# Side-chain replacements in an antibody Fv against a Roadblock/LAMTOR2 domain

The target is a Roadblock/LAMTOR2 domain-containing protein from an Aquificaceae bacterium, possibly just one domain of it: MKNYIVSTIDGLPIENTFNIQKENEVAALTAALSGLSKGLREDLDLGEIGTIIISGDKGCYGMRYIDNERILGMMASDVTSENELLADIDNLTFAMQNNEISINSLAKV

The starting Fv, heavy and light variable domains: VH: EVQLQESGTELVKPGASVKISCKASGYTFTDAQMHWVKQRPEQGLEWIGYINSGRRKIKYNEKFKVKATLTADQSSSTAYMQLNSLTSEDSAVYFCKRTPNGRYTKSYWGQGTTLTVSS VL: DIELTQSPSSLSASLGGKVTITCKASQDVMIFVGWYQHKPGKGPRLLIHYSSILQPGIPSRFRGSGSGRDYSFSISNLEGGDIATYYCLQVLYGVTFGGGTKLEIK

The site centres on a target helix running through Asn91, Phe94, Ala95 and Asn98, and on the following loop, which carries Glu100. The heavy chain also reaches Asp67 and Asn68, and the light chain reaches Lys2.

Antibody residues are prefixed H: or L: and numbered sequentially along each chain; target residues have no prefix. Every structure and binding outcome here is computed, and none is measured. Each candidate is built on, and compared with, the best design so far, called the working design.

## H:His35→Tyr

With H:His35→Tyr, predicted affinity decreases. This CDR-H1 histidine hydrogen-bonds to Asn98, and the longer tyrosine probably cannot place its polar tip in the same spot. The candidate has no reliable docking, so the starting design stays.

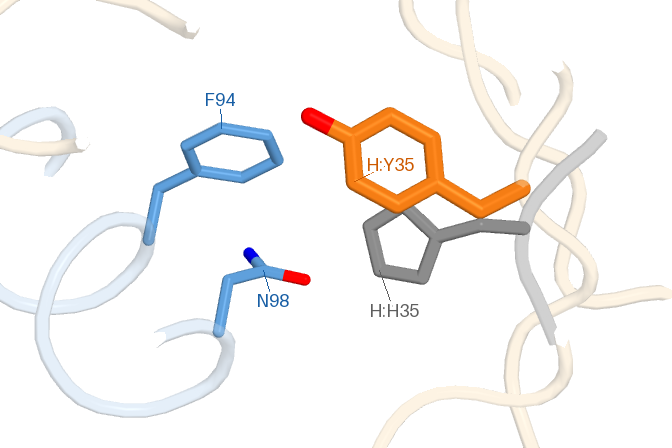
H:His35→Tyr beside Phe94 and Asn98, with the old side chain gray, the new one orange and target residues blue. These views use one predicted model apiece and draw its polar contacts as dashes; the discussion ignores those that don't recur across predictions.

## H:Lys59→Ala and H:Thr99→Leu

Together, H:Lys59→Ala and H:Thr99→Leu give what is expected to be a weaker binder. The lysine in CDR-H2 lies against Phe94, and the threonine in CDR-H3 against Asn98. Lost cover on the ring or crowding at the asparagine could be responsible, but the candidate's placement is too uncertain to tell.

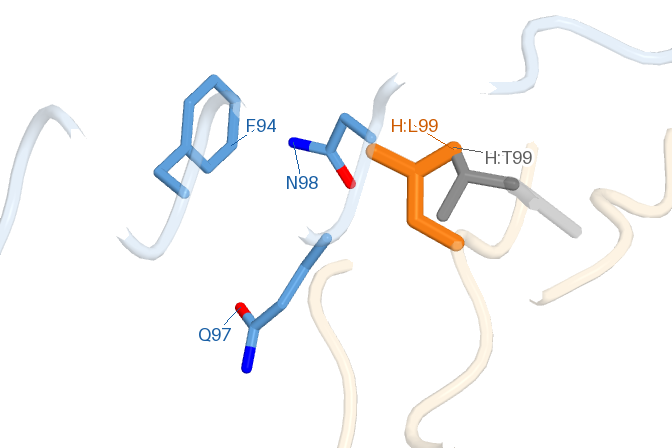
H:Thr99→Leu with Phe94, Gln97 and Asn98.

## H:Lys59→Ser and L:Gly94→Leu

The modelled interaction gets weaker with H:Lys59→Ser and L:Gly94→Leu. Both positions border Phe94, the CDR-L3 glycine only grazing it, and no trustworthy complex emerges. Shortening H:Lys59 is common to this candidate and the previous one, which suggests its aliphatic stem matters, though neither isolates it.

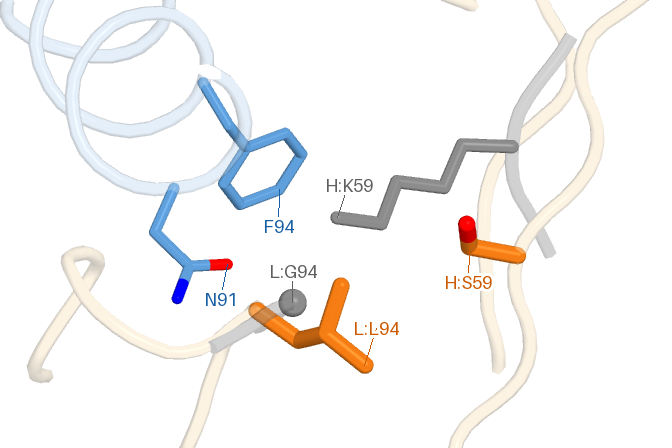
H:Lys59→Ser and L:Gly94→Leu near Asn91 and Phe94.

## H:Thr105→Arg and L:Val91→Ile

Combining H:Thr105→Arg with L:Val91→Ile increases predicted affinity, and this becomes the working design. In CDR-L3, isoleucine keeps the valine's contacts with Ala95 and Asn98 and extends to Asn99, plausibly filling spare room. The CDR-H3 arginine gives up the threonine's contact with Ser102 and has no steady partner in this model.

Elsewhere, H:Arg55 trades contact with Asp67 for a salt bridge to Glu48, and L:Tyr50 leaves Ile101 and hydrogen-bonds to Glu15. Neither replacement can take sole credit.

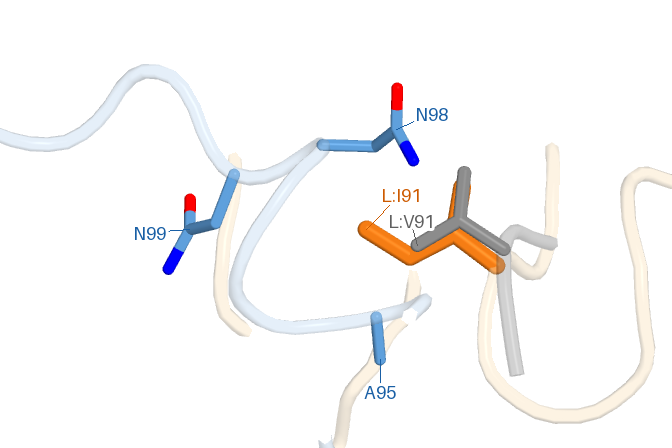
L:Val91→Ile with Ala95, Asn98 and Asn99.

## L:Ile91→Ser

L:Ile91→Ser alone makes predicted affinity decrease sharply. A small hydroxyl-bearing side chain replaces the branched hydrocarbon resting on Ala95, Asn98 and Asn99, and the Fv no longer docks convincingly. Nonpolar bulk seems necessary here, so isoleucine stays.

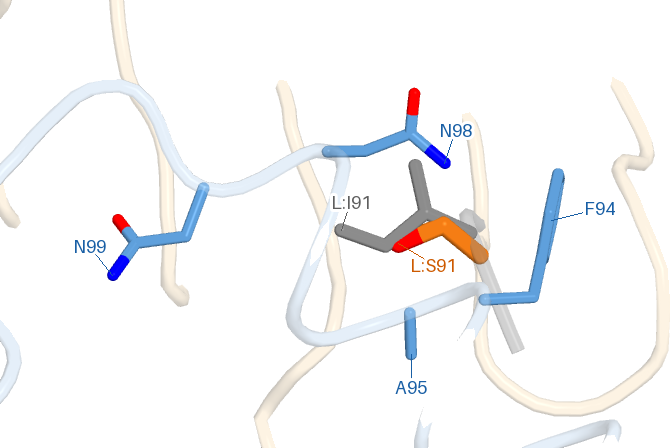
L:Ile91→Ser with Phe94, Ala95, Asn98 and Asn99.

## H:Lys97→Tyr and H:Gly102→Phe

The candidate carrying H:Lys97→Tyr and H:Gly102→Phe is expected to be a much weaker binder. In the working design, the lysine at the base of CDR-H3 forms a salt bridge with Glu100, while the glycine brushes Asp67 and Glu69. Tyrosine removes the charge, and phenylalanine may crowd that acidic patch. Either could explain the lack of a settled binding mode.

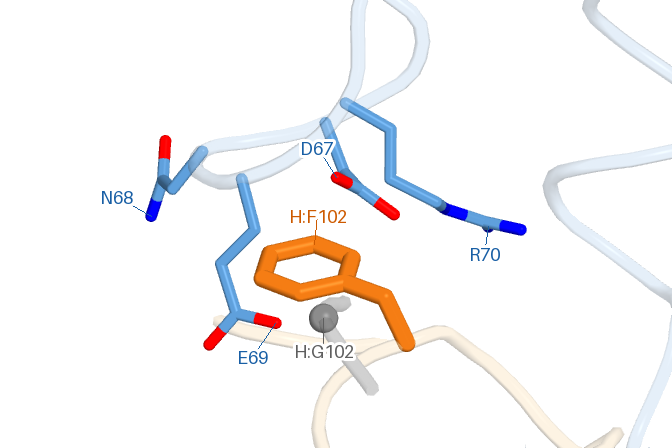
H:Gly102→Phe, laid onto the earlier design's pose, with Asp67, Asn68, Glu69 and Arg70.

## L:Met30→Leu and L:Tyr93→Pro

With L:Met30→Leu and L:Tyr93→Pro, the modelled interaction gets far weaker. The CDR-L1 methionine lies along Met1, Lys2 and Tyr4, and the tyrosine covers Asn91. Proline removes that ring and constrains the CDR-L3 backbone, making it a reasonable suspect, but the pair yields no dependable structure to check.

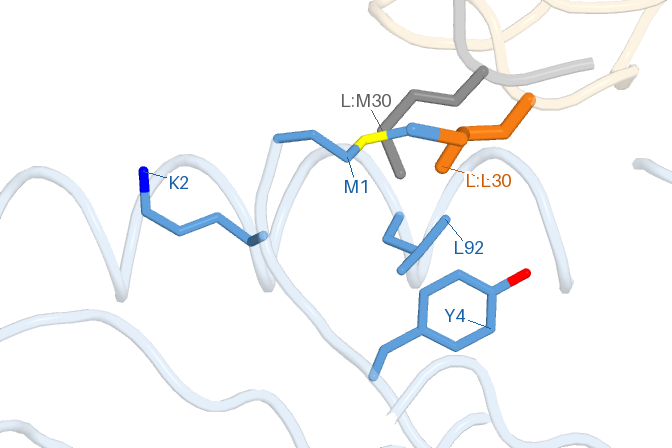
L:Met30→Leu with Met1, Lys2, Tyr4 and Leu92.

## L:Leu92→Ala

Predicted affinity decreases steeply with L:Leu92→Ala, which is dropped. The leucine sits against Asn91 and the target's own Leu92. A methyl group presumably cannot span that part of the helix, and the docking becomes unreliable.

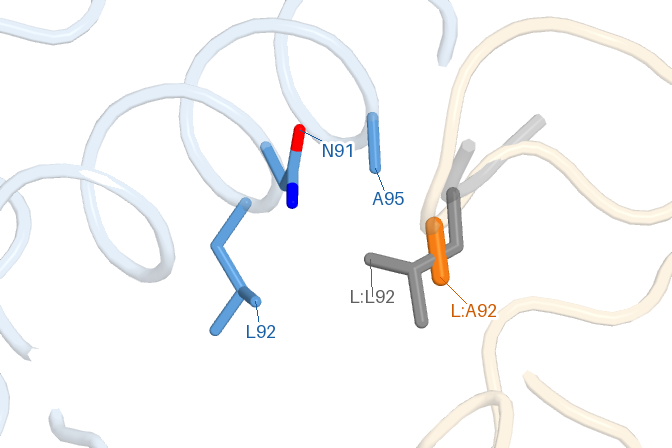
L:Leu92→Ala with the target's Asn91, Leu92 and Ala95.

## H:Gly102→Ala and L:Leu92→Tyr

H:Gly102→Ala with L:Leu92→Tyr leaves predicted affinity about the same, and neither is kept. Tyrosine preserves the contacts with Asn91 and Leu92, so this position appears to need size more than a particular shape. Alanine settles against Glu69, while L:His49 loses a hydrogen bond to the Glu100 backbone.

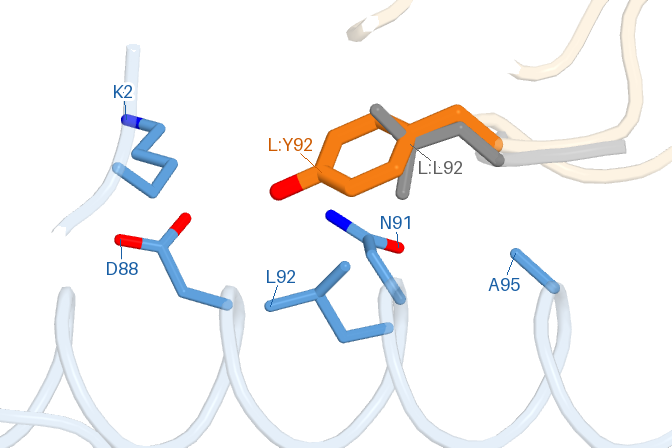
L:Leu92→Tyr with the target's Lys2, Asp88, Asn91, Leu92 and Ala95.

## L:Val95→Met

L:Val95→Met makes the modelled interaction stronger and joins the working design. Valine at this CDR-L3 position touches Phe94; methionine keeps that contact and also reaches Asn98. Its longer, flexible chain probably follows the helix surface better. L:Tyr50 also picks up Leu106, and the gain comes despite losing the salt bridge from H:Arg55 to Glu48.

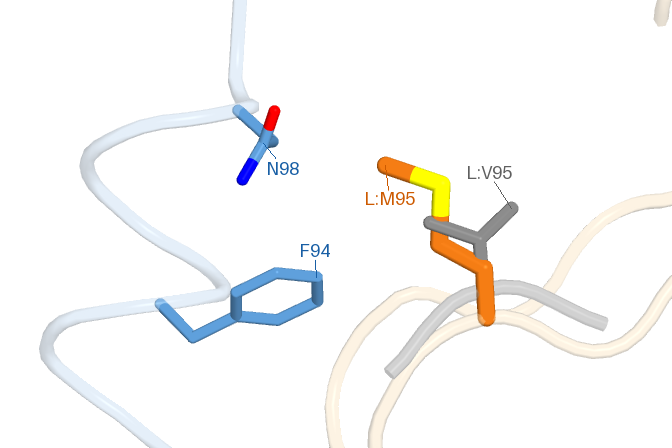
L:Val95→Met with Phe94 and Asn98.

## H:Arg55→Asp and L:Ile53→Leu

The modelled interaction is essentially unchanged by H:Arg55→Asp and L:Ile53→Leu, so the working design stands. Aspartate touches Ile49 as arginine does, suggesting that positive charge is dispensable at this CDR-H2 position. In CDR-L2, leucine loses the isoleucine's faint contact with Ile101. Contacts from H:Thr99 to Asn98 and L:Tyr50 to Leu106 also lapse, at no evident net cost.

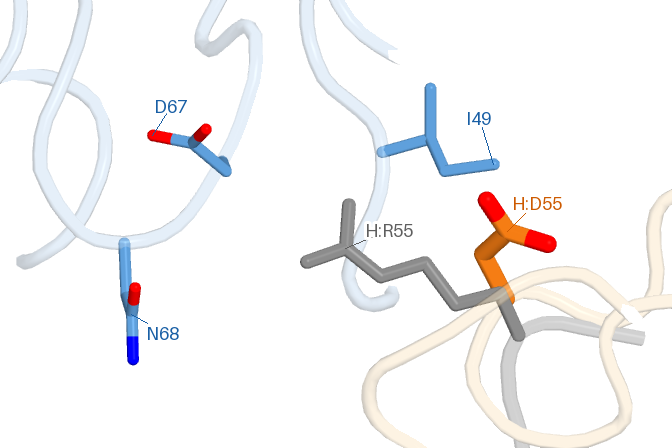
H:Arg55→Asp with Ile49, Asp67 and Asn68.

## H:His35→Arg, H:Ser107→Lys and L:Ile53→Val

A much weaker binder is expected from H:His35→Arg, H:Ser107→Lys and L:Ile53→Val. The histidine lies against Phe94 and hydrogen-bonds to Asn98, the CDR-H3 serine hydrogen-bonds to Glu100, and the isoleucine only skims Ile101. Long cationic chains may not fit where compact polar groups sit, even beside a glutamate. With no credible docking, the cause stays unresolved.

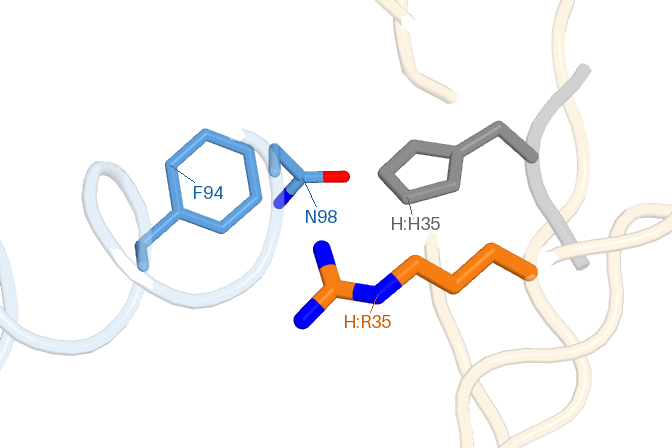
H:His35→Arg, laid onto the earlier design's pose, with Phe94 and Asn98.

## L:Met30→Glu and L:Phe32→Trp

Predicted affinity increases with L:Met30→Glu and L:Phe32→Trp, and both CDR-L1 replacements are carried forward. Glutamate exchanges the methionine's contacts with Met1, Lys2 and Tyr4 for a salt bridge to Lys2. Tryptophan retains Leu92, Ala95 and Met96, and its larger ring adds Asn99. Charge pairing and broader cover of the helix could both contribute.

Meanwhile, H:Asn101 gains hydrogen bonds to Asn68, H:Arg103 meets Arg70, and L:Tyr50 lets go of Glu15 and Asn99.

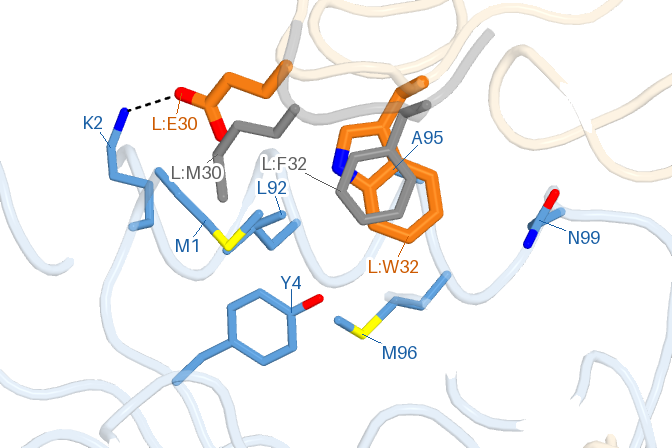
L:Phe32→Trp and L:Met30→Glu with Met1, Lys2, Tyr4, Leu92, Ala95, Met96 and Asn99.

## H:Lys106→Arg

H:Lys106→Arg makes no appreciable difference to predicted affinity and is not retained. The CDR-H3 lysine grazes Ile101, whereas arginine rests on Ser102. The charge is conserved, and the new contact apparently adds little.

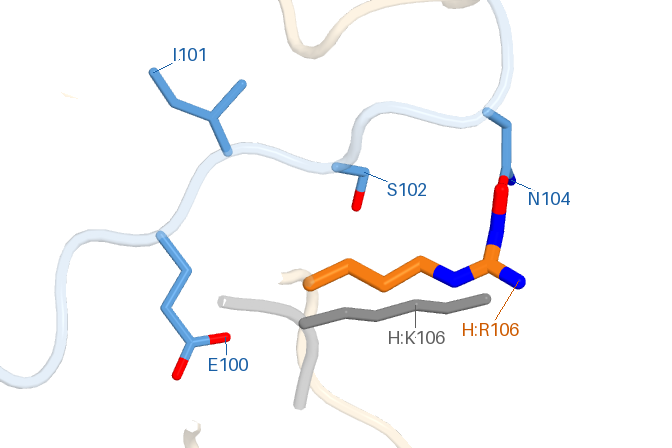
H:Lys106→Arg with Glu100, Ile101, Ser102 and Asn104.

## H:Arg55→Ile and H:Lys97→Tyr

Pairing H:Arg55→Ile with H:Lys97→Tyr makes the modelled interaction much weaker. Isoleucine lies against Glu48 and Ile49 in place of the arginine's hydrogen bond to Asn68, and tyrosine forfeits the Glu100 salt bridge without finding a lasting partner. The Fv shifts, and H:Asn101 loses Asp67 and Asn68.

Since H:Arg55 has tolerated aspartate, and both candidates containing H:Lys97→Tyr fall heavily, the lost salt bridge is the likelier cause.

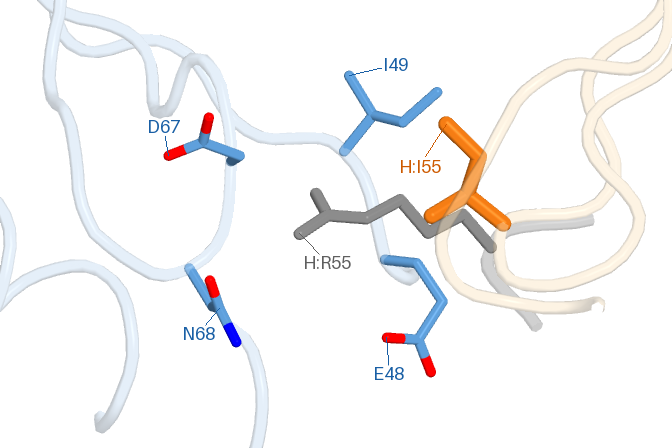
H:Arg55→Ile with Glu48, Ile49, Asp67 and Asn68.

## H:Phe29→Ser, H:Gly54→Ser and H:Asn101→Leu

With H:Phe29→Ser, H:Gly54→Ser and H:Asn101→Leu, the Fv is expected to be a stronger binder, and it becomes the working design. Positions 29 in CDR-H1 and 54 in CDR-H2 have no steady target contact before or after. In CDR-H3, leucine abandons the asparagine's contact with Asp67 and hydrogen bonds to Asn68, leaning on Gln97 instead, while the H:Gly102 backbone gains a hydrogen bond to Asp67.

The loop may simply sit better this way, although indirect effects from the serines cannot be excluded.

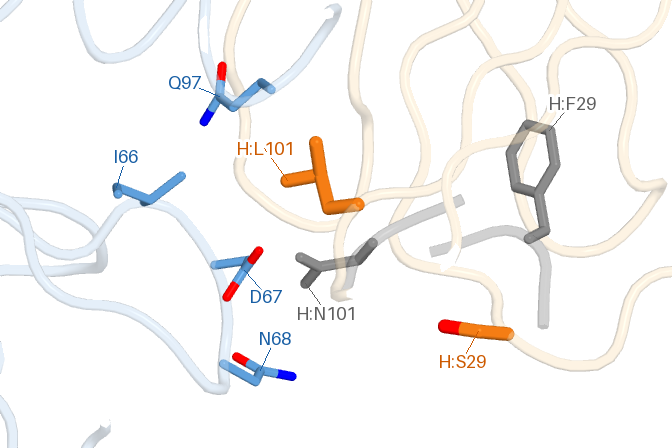
H:Asn101→Leu and H:Phe29→Ser with Ile66, Asp67, Asn68 and Gln97.

## H:Asn52→Tyr and H:Lys106→Arg

H:Asn52→Tyr with H:Lys106→Arg decreases predicted affinity, and the pair is set aside. The CDR-H2 asparagine has no steady target partner, and tyrosine only brushes Ile66, Asp67 and Gln97. Arginine grazes Ile101 as lysine does, and H:Asp31 gains hydrogen bonds to Asn68. These contacts do not explain the decline, though the arginine's earlier neutrality points toward the tyrosine.

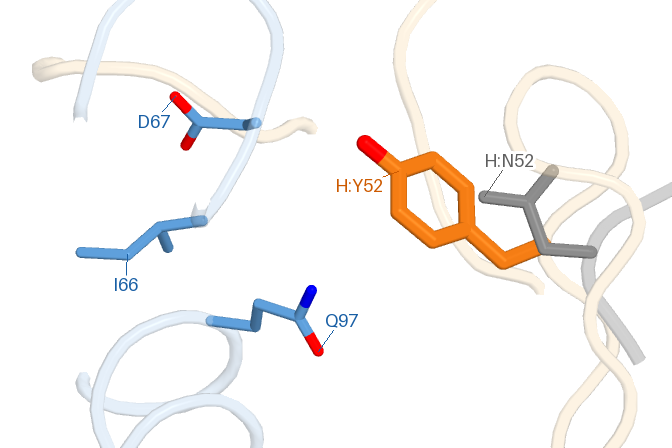
H:Asn52→Tyr with Ile66, Asp67 and Gln97.

## The final design

The best design overall is the one completed by H:Phe29→Ser, H:Gly54→Ser and H:Asn101→Leu: VH: EVQLQESGTELVKPGASVKISCKASGYTSTDAQMHWVKQRPEQGLEWIGYINSSRRKIKYNEKFKVKATLTADQSSSTAYMQLNSLTSEDSAVYFCKRTPLGRYRKSYWGQGTTLTVSS VL: DIELTQSPSSLSASLGGKVTITCKASQDVEIWVGWYQHKPGKGPRLLIHYSSILQPGIPSRFRGSGSGRDYSFSISNLEGGDIATYYCLQILYGMTFGGGTKLEIK

It also carries H:Thr105→Arg, L:Met30→Glu, L:Phe32→Trp, L:Val91→Ile and L:Val95→Met. Its interface is confidently modelled, and it is expected to be a far stronger binder than the start. H:Arg105, initially without a partner, now lies against Gln97 and Ile101 and hydrogen-bonds to the backbone of Met96, Asn99 and Ile101, although it sits near the like-charged Arg70.

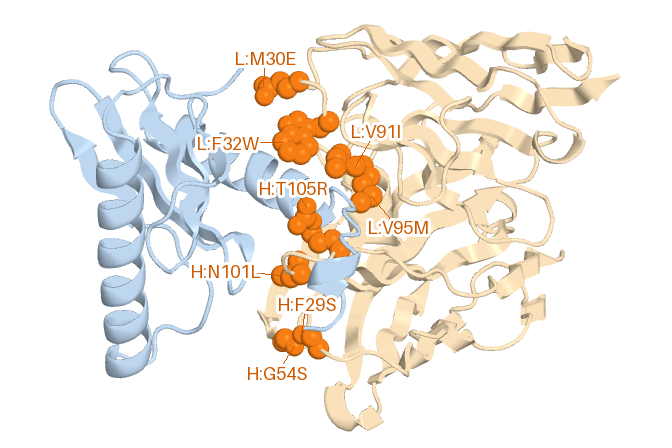
The whole final complex, with the target pale blue, the binder pale orange and side chains that differ from the start as orange spheres.

## What this target wants from a binder

The predictions favor substantial, largely nonpolar side chains along the helix: isoleucine at L:91, leucine or tyrosine at L:92, methionine at L:95 and, within a paired change, tryptophan at L:32. Phe94 is best kept surrounded, with H:Trp47, H:Tyr50 and H:Lys59 in place.

Around that core, they favor well-placed polar groups: H:His35 at Asn98, H:Lys97 and H:Ser107 at Glu100, and L:Glu30 opposite Lys2. A small residue at H:102 appears to suit the Asp67 patch, while H:55 and H:106 look more permissive.

They disfavor shrinking L:91 or L:92 and enlarging H:His35. Less certainly, because these replacements come only in combination, they argue against removing the H:Lys97 charge, shortening H:Lys59, or placing proline at L:93 or tyrosine at H:52.